# Shaping a helical minibinder against a fungal peptidylprolyl isomerase

We begin with an 87-residue, three-helix minibinder sitting against a peptidylprolyl isomerase from Agaricomycetes incertae sedis.

Target: MGVTIESLANGDGKTFPRKGDTVTIHYVGTLLDGKKFDSSRDRNDPFKTVIGVGKVIKGWDEGVPQLSLGQKAILTATPDYAYGSRGFPPVIPPNSTLKFEVELLKIE

Starting design: EYTKEEKEELKKEHKKELKKKAFKLLKKRLGFSEEEAKELYEEFEEEYKEELEAFYEEVDPSQYNFQRGIMLSLILELAEKKLKEKQ

This is the structural model for those sequences.
């Protein structure tokens, strides 16, 4: 339903991001066929953003607040919650469902 | 909402920051010389010229930073291809 969450490793189960918090996240993004389109891990450069305010795709804005500090999870985002009919040529086709393996490293 | 002038300024800022991060990635993480990094970055811009123009025209500037990762990943893919050719 837009974004689903499959936990891979537990977080603390207590500390969750709120709208407007700054989060630091490692992520690996893949198409459904497994092709990687982006990875902060490959660059050793975790991504930092304000969550819940439209600076990232909707799948992250809605999915990341459901993760607790330290949790690893796969977020699966439908196109409407990702890059929609535009996609991101040439890497992400139009109307792509995307998977993000995320690790919530820090909440500020 | 952004004016046309604000969008152009954010585009310029994003391009500058993308180049800065790309050179850092190529030089420090992958061992490229300054000249090799410059050549690879120019190849990236030429290869994806139309996609980059469409991106800056169609994507809301609030999303530029999130989507910079995809551009850096394309640059890394080109760089890895060059390194593989050296084997």
């Amino acid at each position: 339903m837009g974004v689903t969450i499959e936990s891979l490793a537990n977080g603390d189960g207590k500390t969750f991001p709120r709208k407007g918090d700054t989060v630091t996240i490692h992520y690996v993004g893949t198409l459904l066929d497994g092709k990687k389109f982006d990875s902060s891990r490959d660059r050793n450069d975790p991504f930092k953003t304000v969550i819940g305010v439209g600076k990232v795709i909707k799948g992250w804005d809605e999915g990341v607040p459901q993760l607790s500090l330290g949790q690893k999870a796969i977020l699966t985002a439908t196109p409407d919650y990702a890059y929609g009919s535009r996609g991101f040529p040439p890497v992400i086709p139009p109307n792509s469902t995307l998977k993000f393996e995320v690790e919530l490293l820090k909440i500020e | 909402e952004y004016t046309k002038e604000e969008k152009e300024e954010l585009k310029k800022e994003h391009k500058k920051e993308l180049k800065k991060k790309a050179f850092k990635l190529l030089k420090k993480r992958l061992g490229f010389s300054e000249e090799e990094a410059k050549e690879l970055y120019e190849e990236f811009e030429e290869e994806y010229k139309e996609e980059l123009e469409a991106f800056y025209e169609e994507v809301d500037p609030s999303q530029y930073n999130f989507q910079r990762g995809i551009m850096l990943s394309l640059i890394l893919e080109l760089a890895e291809k060059k390194l593989k050719e050296k084997q």

The binder's third helix makes most of the contacts, placing F66 among the target's F47, V56, I57 and W60, with I70 alongside. Its second helix lies against the target loop from R86 to P90, and its first reaches the target's R43 and D45.

Every structure and binding effect here comes from computer modelling, not from experiment. Each variant is built on, and compared with, the best design so far, which we call the template.

## R to E at position 29

The binder's R29 only grazes the target's R43 and N44. Predicted affinity is essentially unchanged by the mutation. Glutamate stays just as peripheral, which probably explains why reversing the charge matters so little.

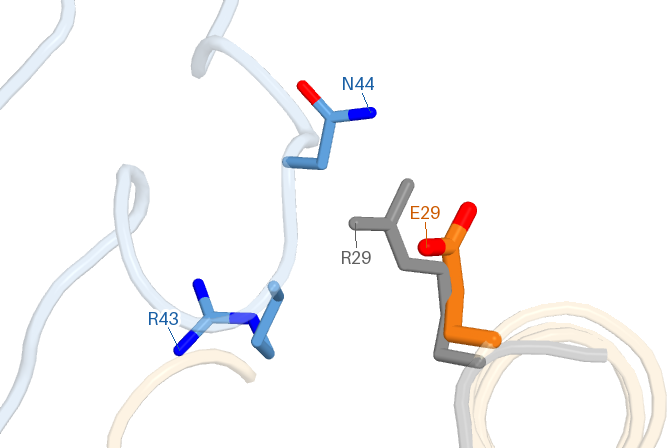
R to E at position 29 near the target's R43 and N44, with the old side chain gray, the new one orange and target residues blue. In every panel, a dashed line is a polar contact in that particular model; the text counts only contacts that most of the models share.

## L to R at position 25, E to K at position 58

The binder's L25 rests against the target's R43, while E58 forms a salt bridge with the target's R86. This variant comes out far behind in the prediction.

R25 finds a hydrogen bond to the backbone of R43, but each new positive charge sits beside a target arginine, and the binder's G69 and S73 lose their hydrogen bonds to R43. Repulsion is a likely cause, though we cannot divide the blame between the mutations.

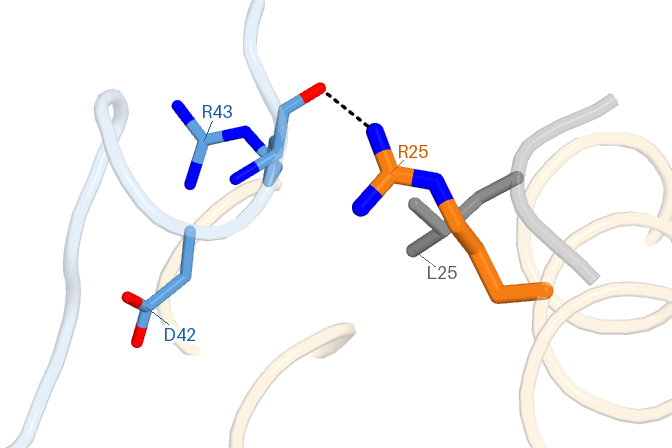
L to R at position 25, with the target's D42 and R43.

## N to Q at position 65, L to T at position 74

On the third helix, N65 brushes the target's F47 and L74 lies against its V91. Predicted affinity decreases.

Q65 gains packing against F47 and a hydrogen bond to the target's K48 backbone, whereas the smaller, more polar T74 hardly reaches V91. That lost hydrophobic contact may outweigh the gains, but neither mutation is tested alone.

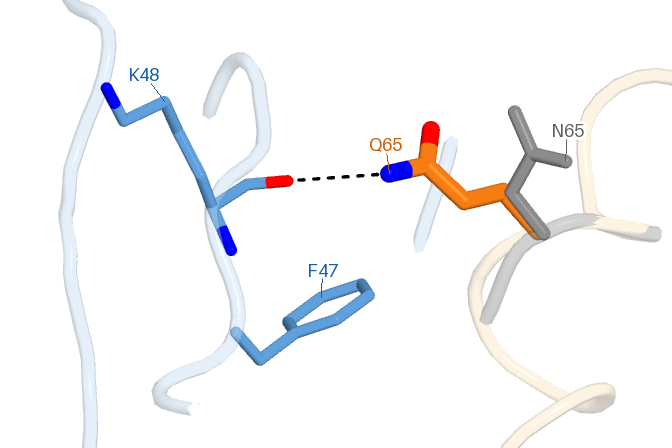
N to Q at position 65, with the target's F47 and K48.

## F to W at position 66, S to Y at position 73

F66 occupies the target's hydrophobic pocket, and S73 hydrogen-bonds to the target's D38 and R43. The pair comes out behind in the prediction.

W66 keeps the pocket contacts, reaches the target's F100 and hydrogen-bonds to its Y83. Y73 gives up the serine's bonds to lie against the target's K36 and F37, and the binder's E51 and Q67 lose packing. The added bulk may unseat the helix, but we cannot pin that on either ring.

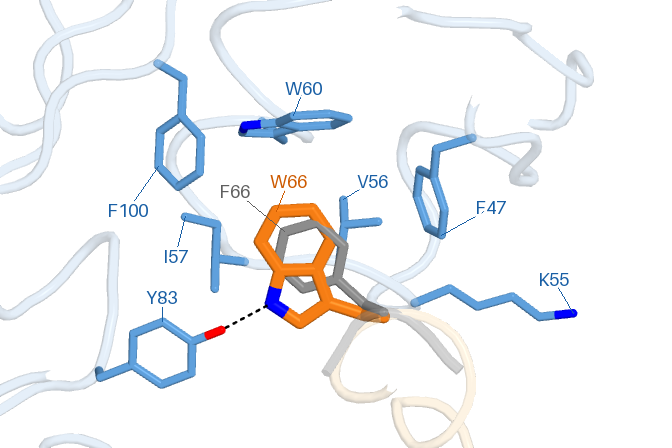
F to W at position 66, among target residues including F47, W60, Y83 and F100.

## A to Q at position 54

The binder's A54 is only just within reach of the target's R86. The variant draws level with the template in the prediction. Glutamine makes no lasting target contact, so this position seems to contribute little.

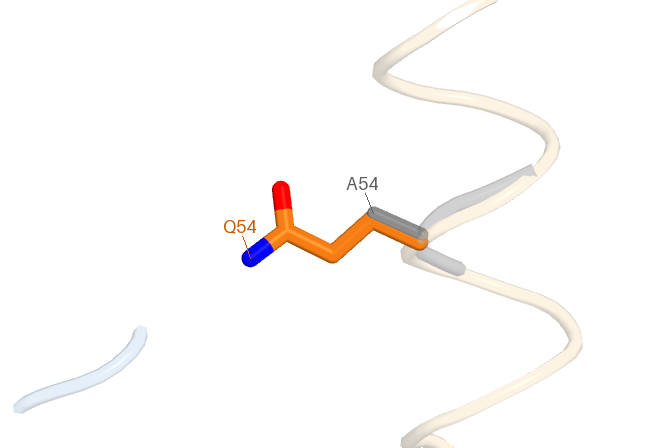
A to Q at position 54, with no target residue close enough to be drawn.

## Y to S at position 48, E to Q at position 51

The binder's Y48 and E51 lean on the target's P90 and P89, respectively. With these mutations, predicted affinity decreases.

S48 has no stable contact, and Q51 merely skims the prolines. Aromatic rings stack well on proline, so losing the tyrosine is a plausible cause, although the mutations come together.

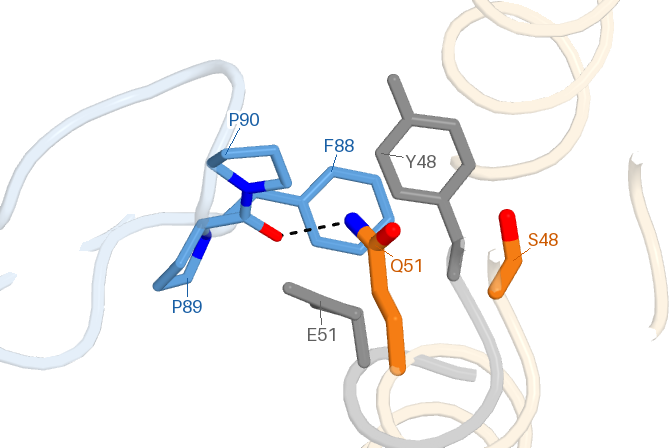
Y to S at position 48 and E to Q at position 51, beside the target's F88, P89 and P90.

## F to R at position 66

Now F66 changes alone, in its seat among the target's F47, V56, I57 and W60. Predicted affinity decreases sharply. No reliable binding arrangement emerges, so we cannot interpret new contacts, but burying a charge among nonpolar side chains is usually costly.

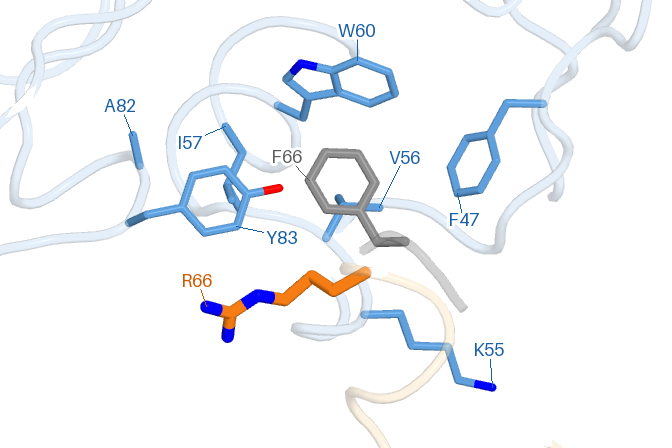
F to R at position 66, with target residues including F47, V56, I57 and W60.

## Q to D at position 67

The binder's Q67 lies against the target's Y83 and F88. This variant comes out ahead in the prediction and becomes the template.

D67 keeps that packing and adds a hydrogen bond to Y83, which the binder's F66 now touches too. Meanwhile, the binder's Q63 loses its hydrogen bonds to the target's backbone at G54 and V56. A short carboxylate well placed to accept the tyrosine's hydroxyl proton may more than repay that loss.

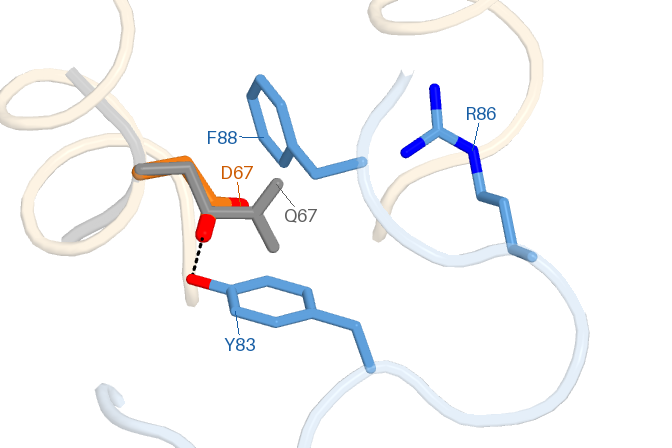
Q to D at position 67, with the target's Y83, R86 and F88.

## E to N at position 51

We return to the binder's E51, resting on the target's P89. Predicted affinity holds steady. Asparagine only brushes P89 and P90, suggesting that this packing is dispensable and that Y48 was the more important loss in the earlier pair.

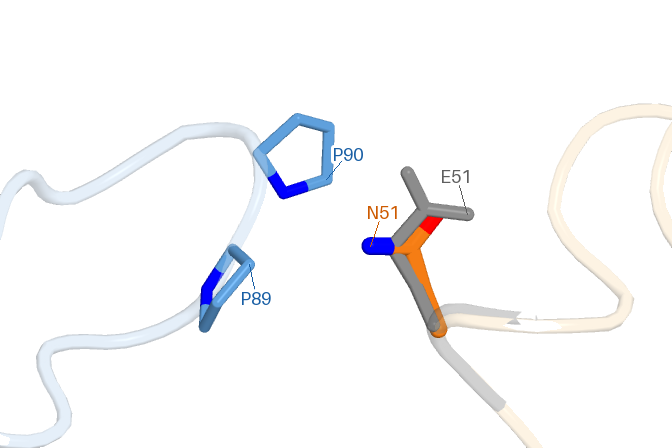
E to N at position 51, beside the target's P89 and P90.

## F to S at position 66

In this template, F66 touches the target's F47, V56, I57, W60, Y83 and F100. The variant falls far behind in the prediction.

Serine keeps only Y83, and the binder's E51, V59 and S62 lose contacts as well. Taken with the arginine result, this suggests that the pocket needs filling with something large and nonpolar.

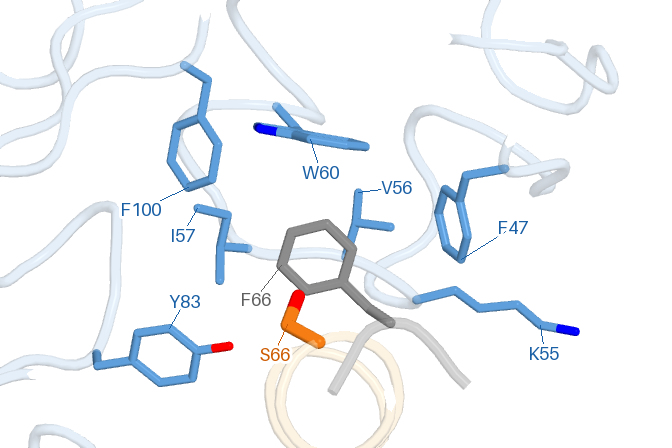
F to S at position 66, among target residues including F47, W60, Y83 and F100.

## Q to M at position 63

The binder's Q63, now without its hydrogen bonds, sits against the target's V56. Predicted affinity increases, and we carry the mutation forward.

M63 contacts I57 as well as V56, although the binder's S73 loses its packing on the target's D38. A flexible, nonpolar side chain probably suits this greasy rim better than an unpaired amide.

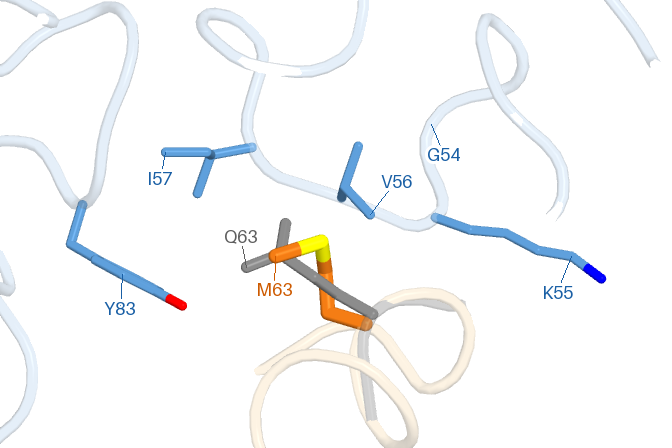
Q to M at position 63, with target residues including V56 and I57.

## R to Y at position 29

By now the binder's R29 hydrogen-bonds to the target's backbone at D42 and R43. The prediction shows no real change. Tyrosine loses those bonds and only grazes R43 and N44, so they appear to be worth little, perhaps because water competes at this edge.

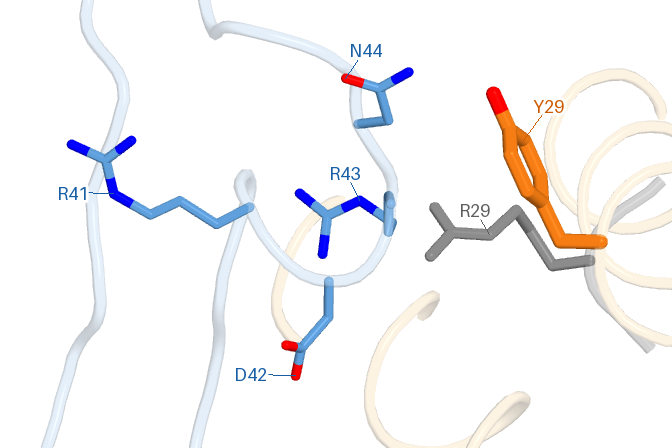
R to Y at position 29, near the target's R41, D42, R43 and N44.

## G to Y at position 69

The binder's G69 hydrogen-bonds through its backbone to the target's R43. Here predicted affinity decreases steeply.

Y69 presses against R43 and F47, but that bond disappears. The binder's R29 gains contact with the target's D42, while F66 loses the target's F100, I70 loses F37 and V59 loses R86. Glycine probably allows a close approach that the ring obstructs.

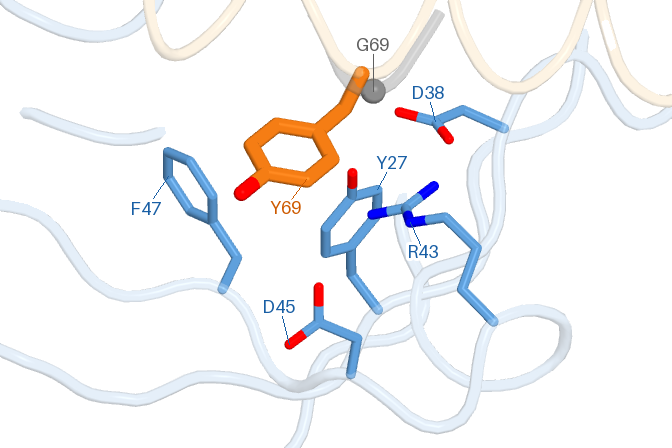
G to Y at position 69, with target residues including D38, R43 and F47.

## M to L at position 71

The binder's M71 lies on the target's F88. The variant ends up neither ahead nor behind in the prediction.

Leucine covers the same ring, so either hydrophobic side chain seems adequate. Elsewhere, the binder's E77 gains a salt bridge to the target's K35, and V59 loses its contact with the target's R86.

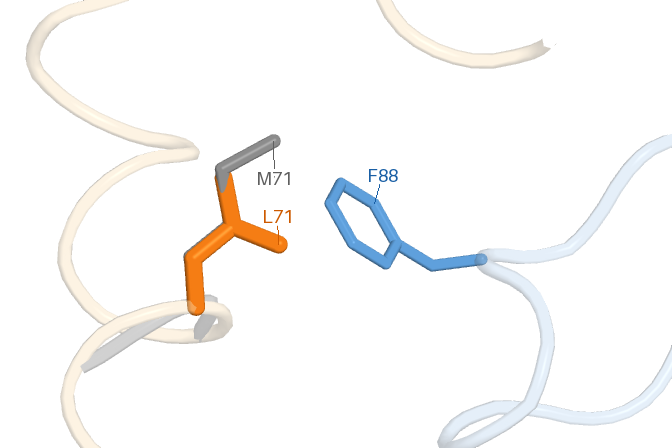
M to L at position 71, beside the target's F88.

## L to Y at position 25

The binder's L25 still rests on the target's R43. Predicted affinity stays about where it was. Tyrosine keeps that contact and adds packing and a hydrogen bond with the target's D45; the contacts do not explain why this earns nothing.

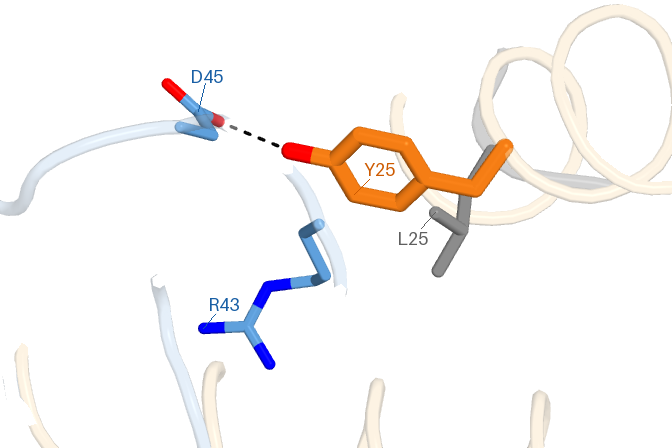
L to Y at position 25, with the target's R43 and D45.

## K to E at position 21, E to I at position 51

The binder's K21, originally salt-bridged to the target's D45, now only skims it, and E51 sits on the target's P89. Together, the mutations put the variant far behind in the prediction.

I51 contacts P89 and P90, but E21 brings a negative charge close to D45, and the binder's E58 and V59 let go of the target's R86. Repulsion or a displaced second helix could be responsible; this pair cannot tell us which.

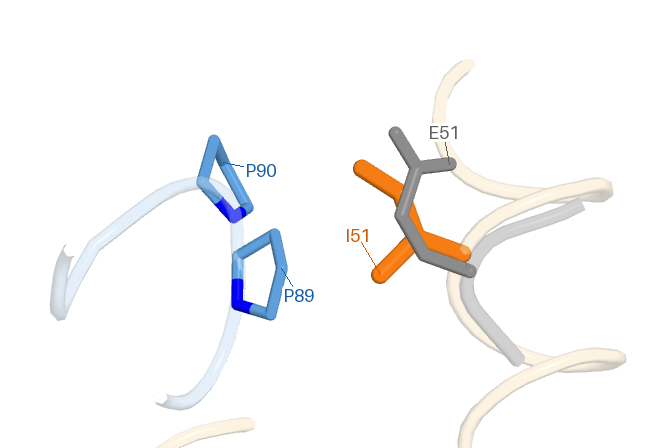
E to I at position 51, beside the target's P89 and P90.

## E to Q at position 77

The binder's E77 makes only glancing contact with the target's K35. Removing its charge leaves predicted affinity much the same. Q77 is equally tentative near the target's K36, consistent with a position outside the main interface.

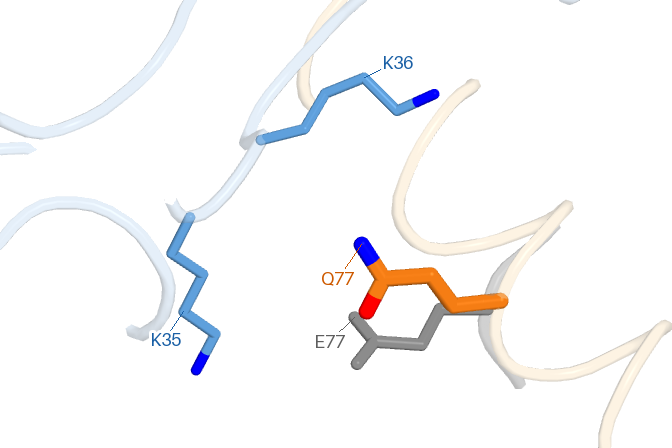
E to Q at position 77, near the target's K35 and K36.

## N to E at position 65

In this template, the binder's N65 lies against the target's F47. The prediction is effectively a tie. E65 trades that contact for a salt bridge with the target's K55, and the two may be of similar value.

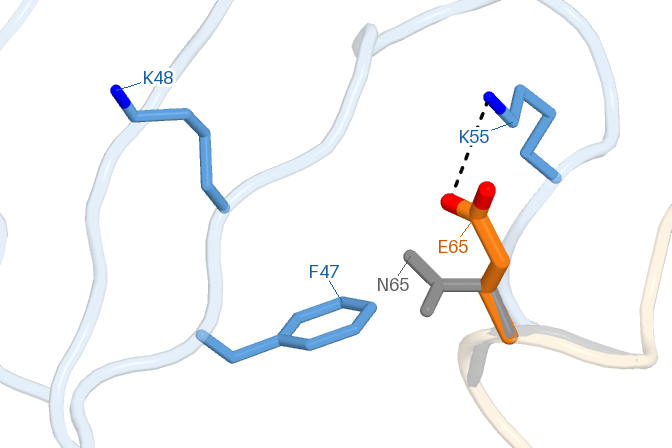
N to E at position 65, with the target's F47, K48 and K55.

## F to Y at position 55, L to M at position 74

The binder's F55 meets the target's F88, and L74 meets its V91. This variant comes out ahead in the prediction, so both mutations stay.

Y55 and M74 keep the same partners, and the binder's S73 regains its packing on the target's D38. A subtly better fit is possible, but the contacts offer little explanation, and neither mutation can take the credit alone.

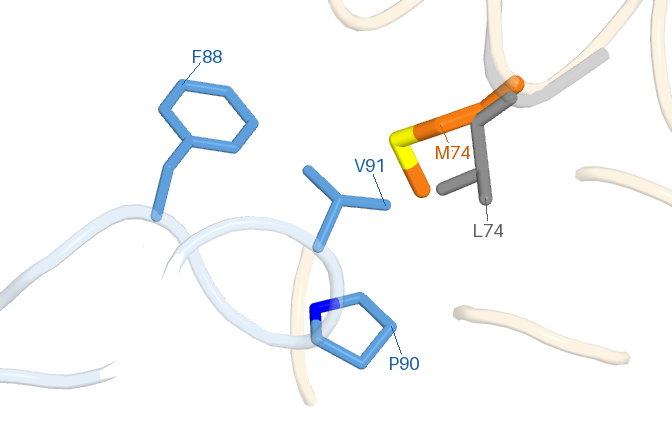
L to M at position 74, with the target's F88, P90 and V91.

## What this target wants

The best design carries Y55, M63, D67 and M74. It comes out far ahead of the start in the prediction, with a confidently modelled interface.

Final design: EYTKEEKEELKKEHKKELKKKAFKLLKKRLGFSEEEAKELYEEFEEEYKEELEAYYEEVDPSMYNFDRGIMLSMILELAEKKLKEKQ

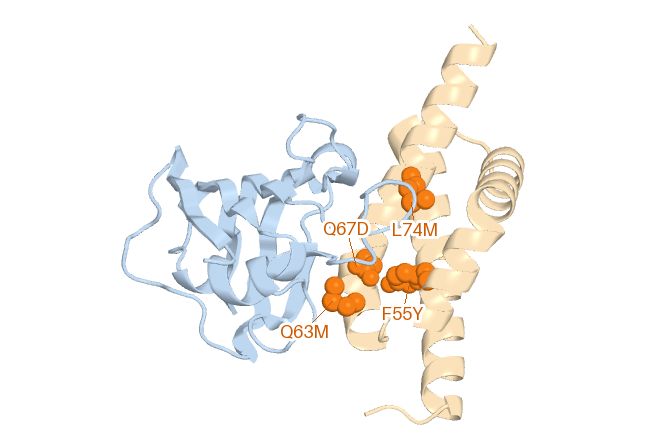
The final complex, with the target pale blue, the binder pale orange and side chains that differ from the start shown as orange spheres.

The predictions favor a third helix anchored by a large nonpolar ring at binder position 66, where phenylalanine fills the pocket. They favor methionine at 63 against the target's V56 and I57, and aspartate at 67 to hydrogen-bond with its Y83. Glycine at 69 appears to let the helix approach closely. I70, never varied, contacts the target's F37, D38, Y83 and F88.

Evidence from paired mutations is less certain, but it supports a small hydrogen-bonding residue at binder position 73 and a sizeable hydrophobic one at 74. Along the target's proline loop, it points to aromatic rings at binder positions 48 and 55 and an acid at 58 facing R86. Positions 29, 54 and 77 tolerate the substitutions tried, and 71 accepts leucine or methionine.

The predictions argue against a small polar or charged residue at 66, bulk at 69 and, more tentatively, like charges beside the target's R43, D45 and R86.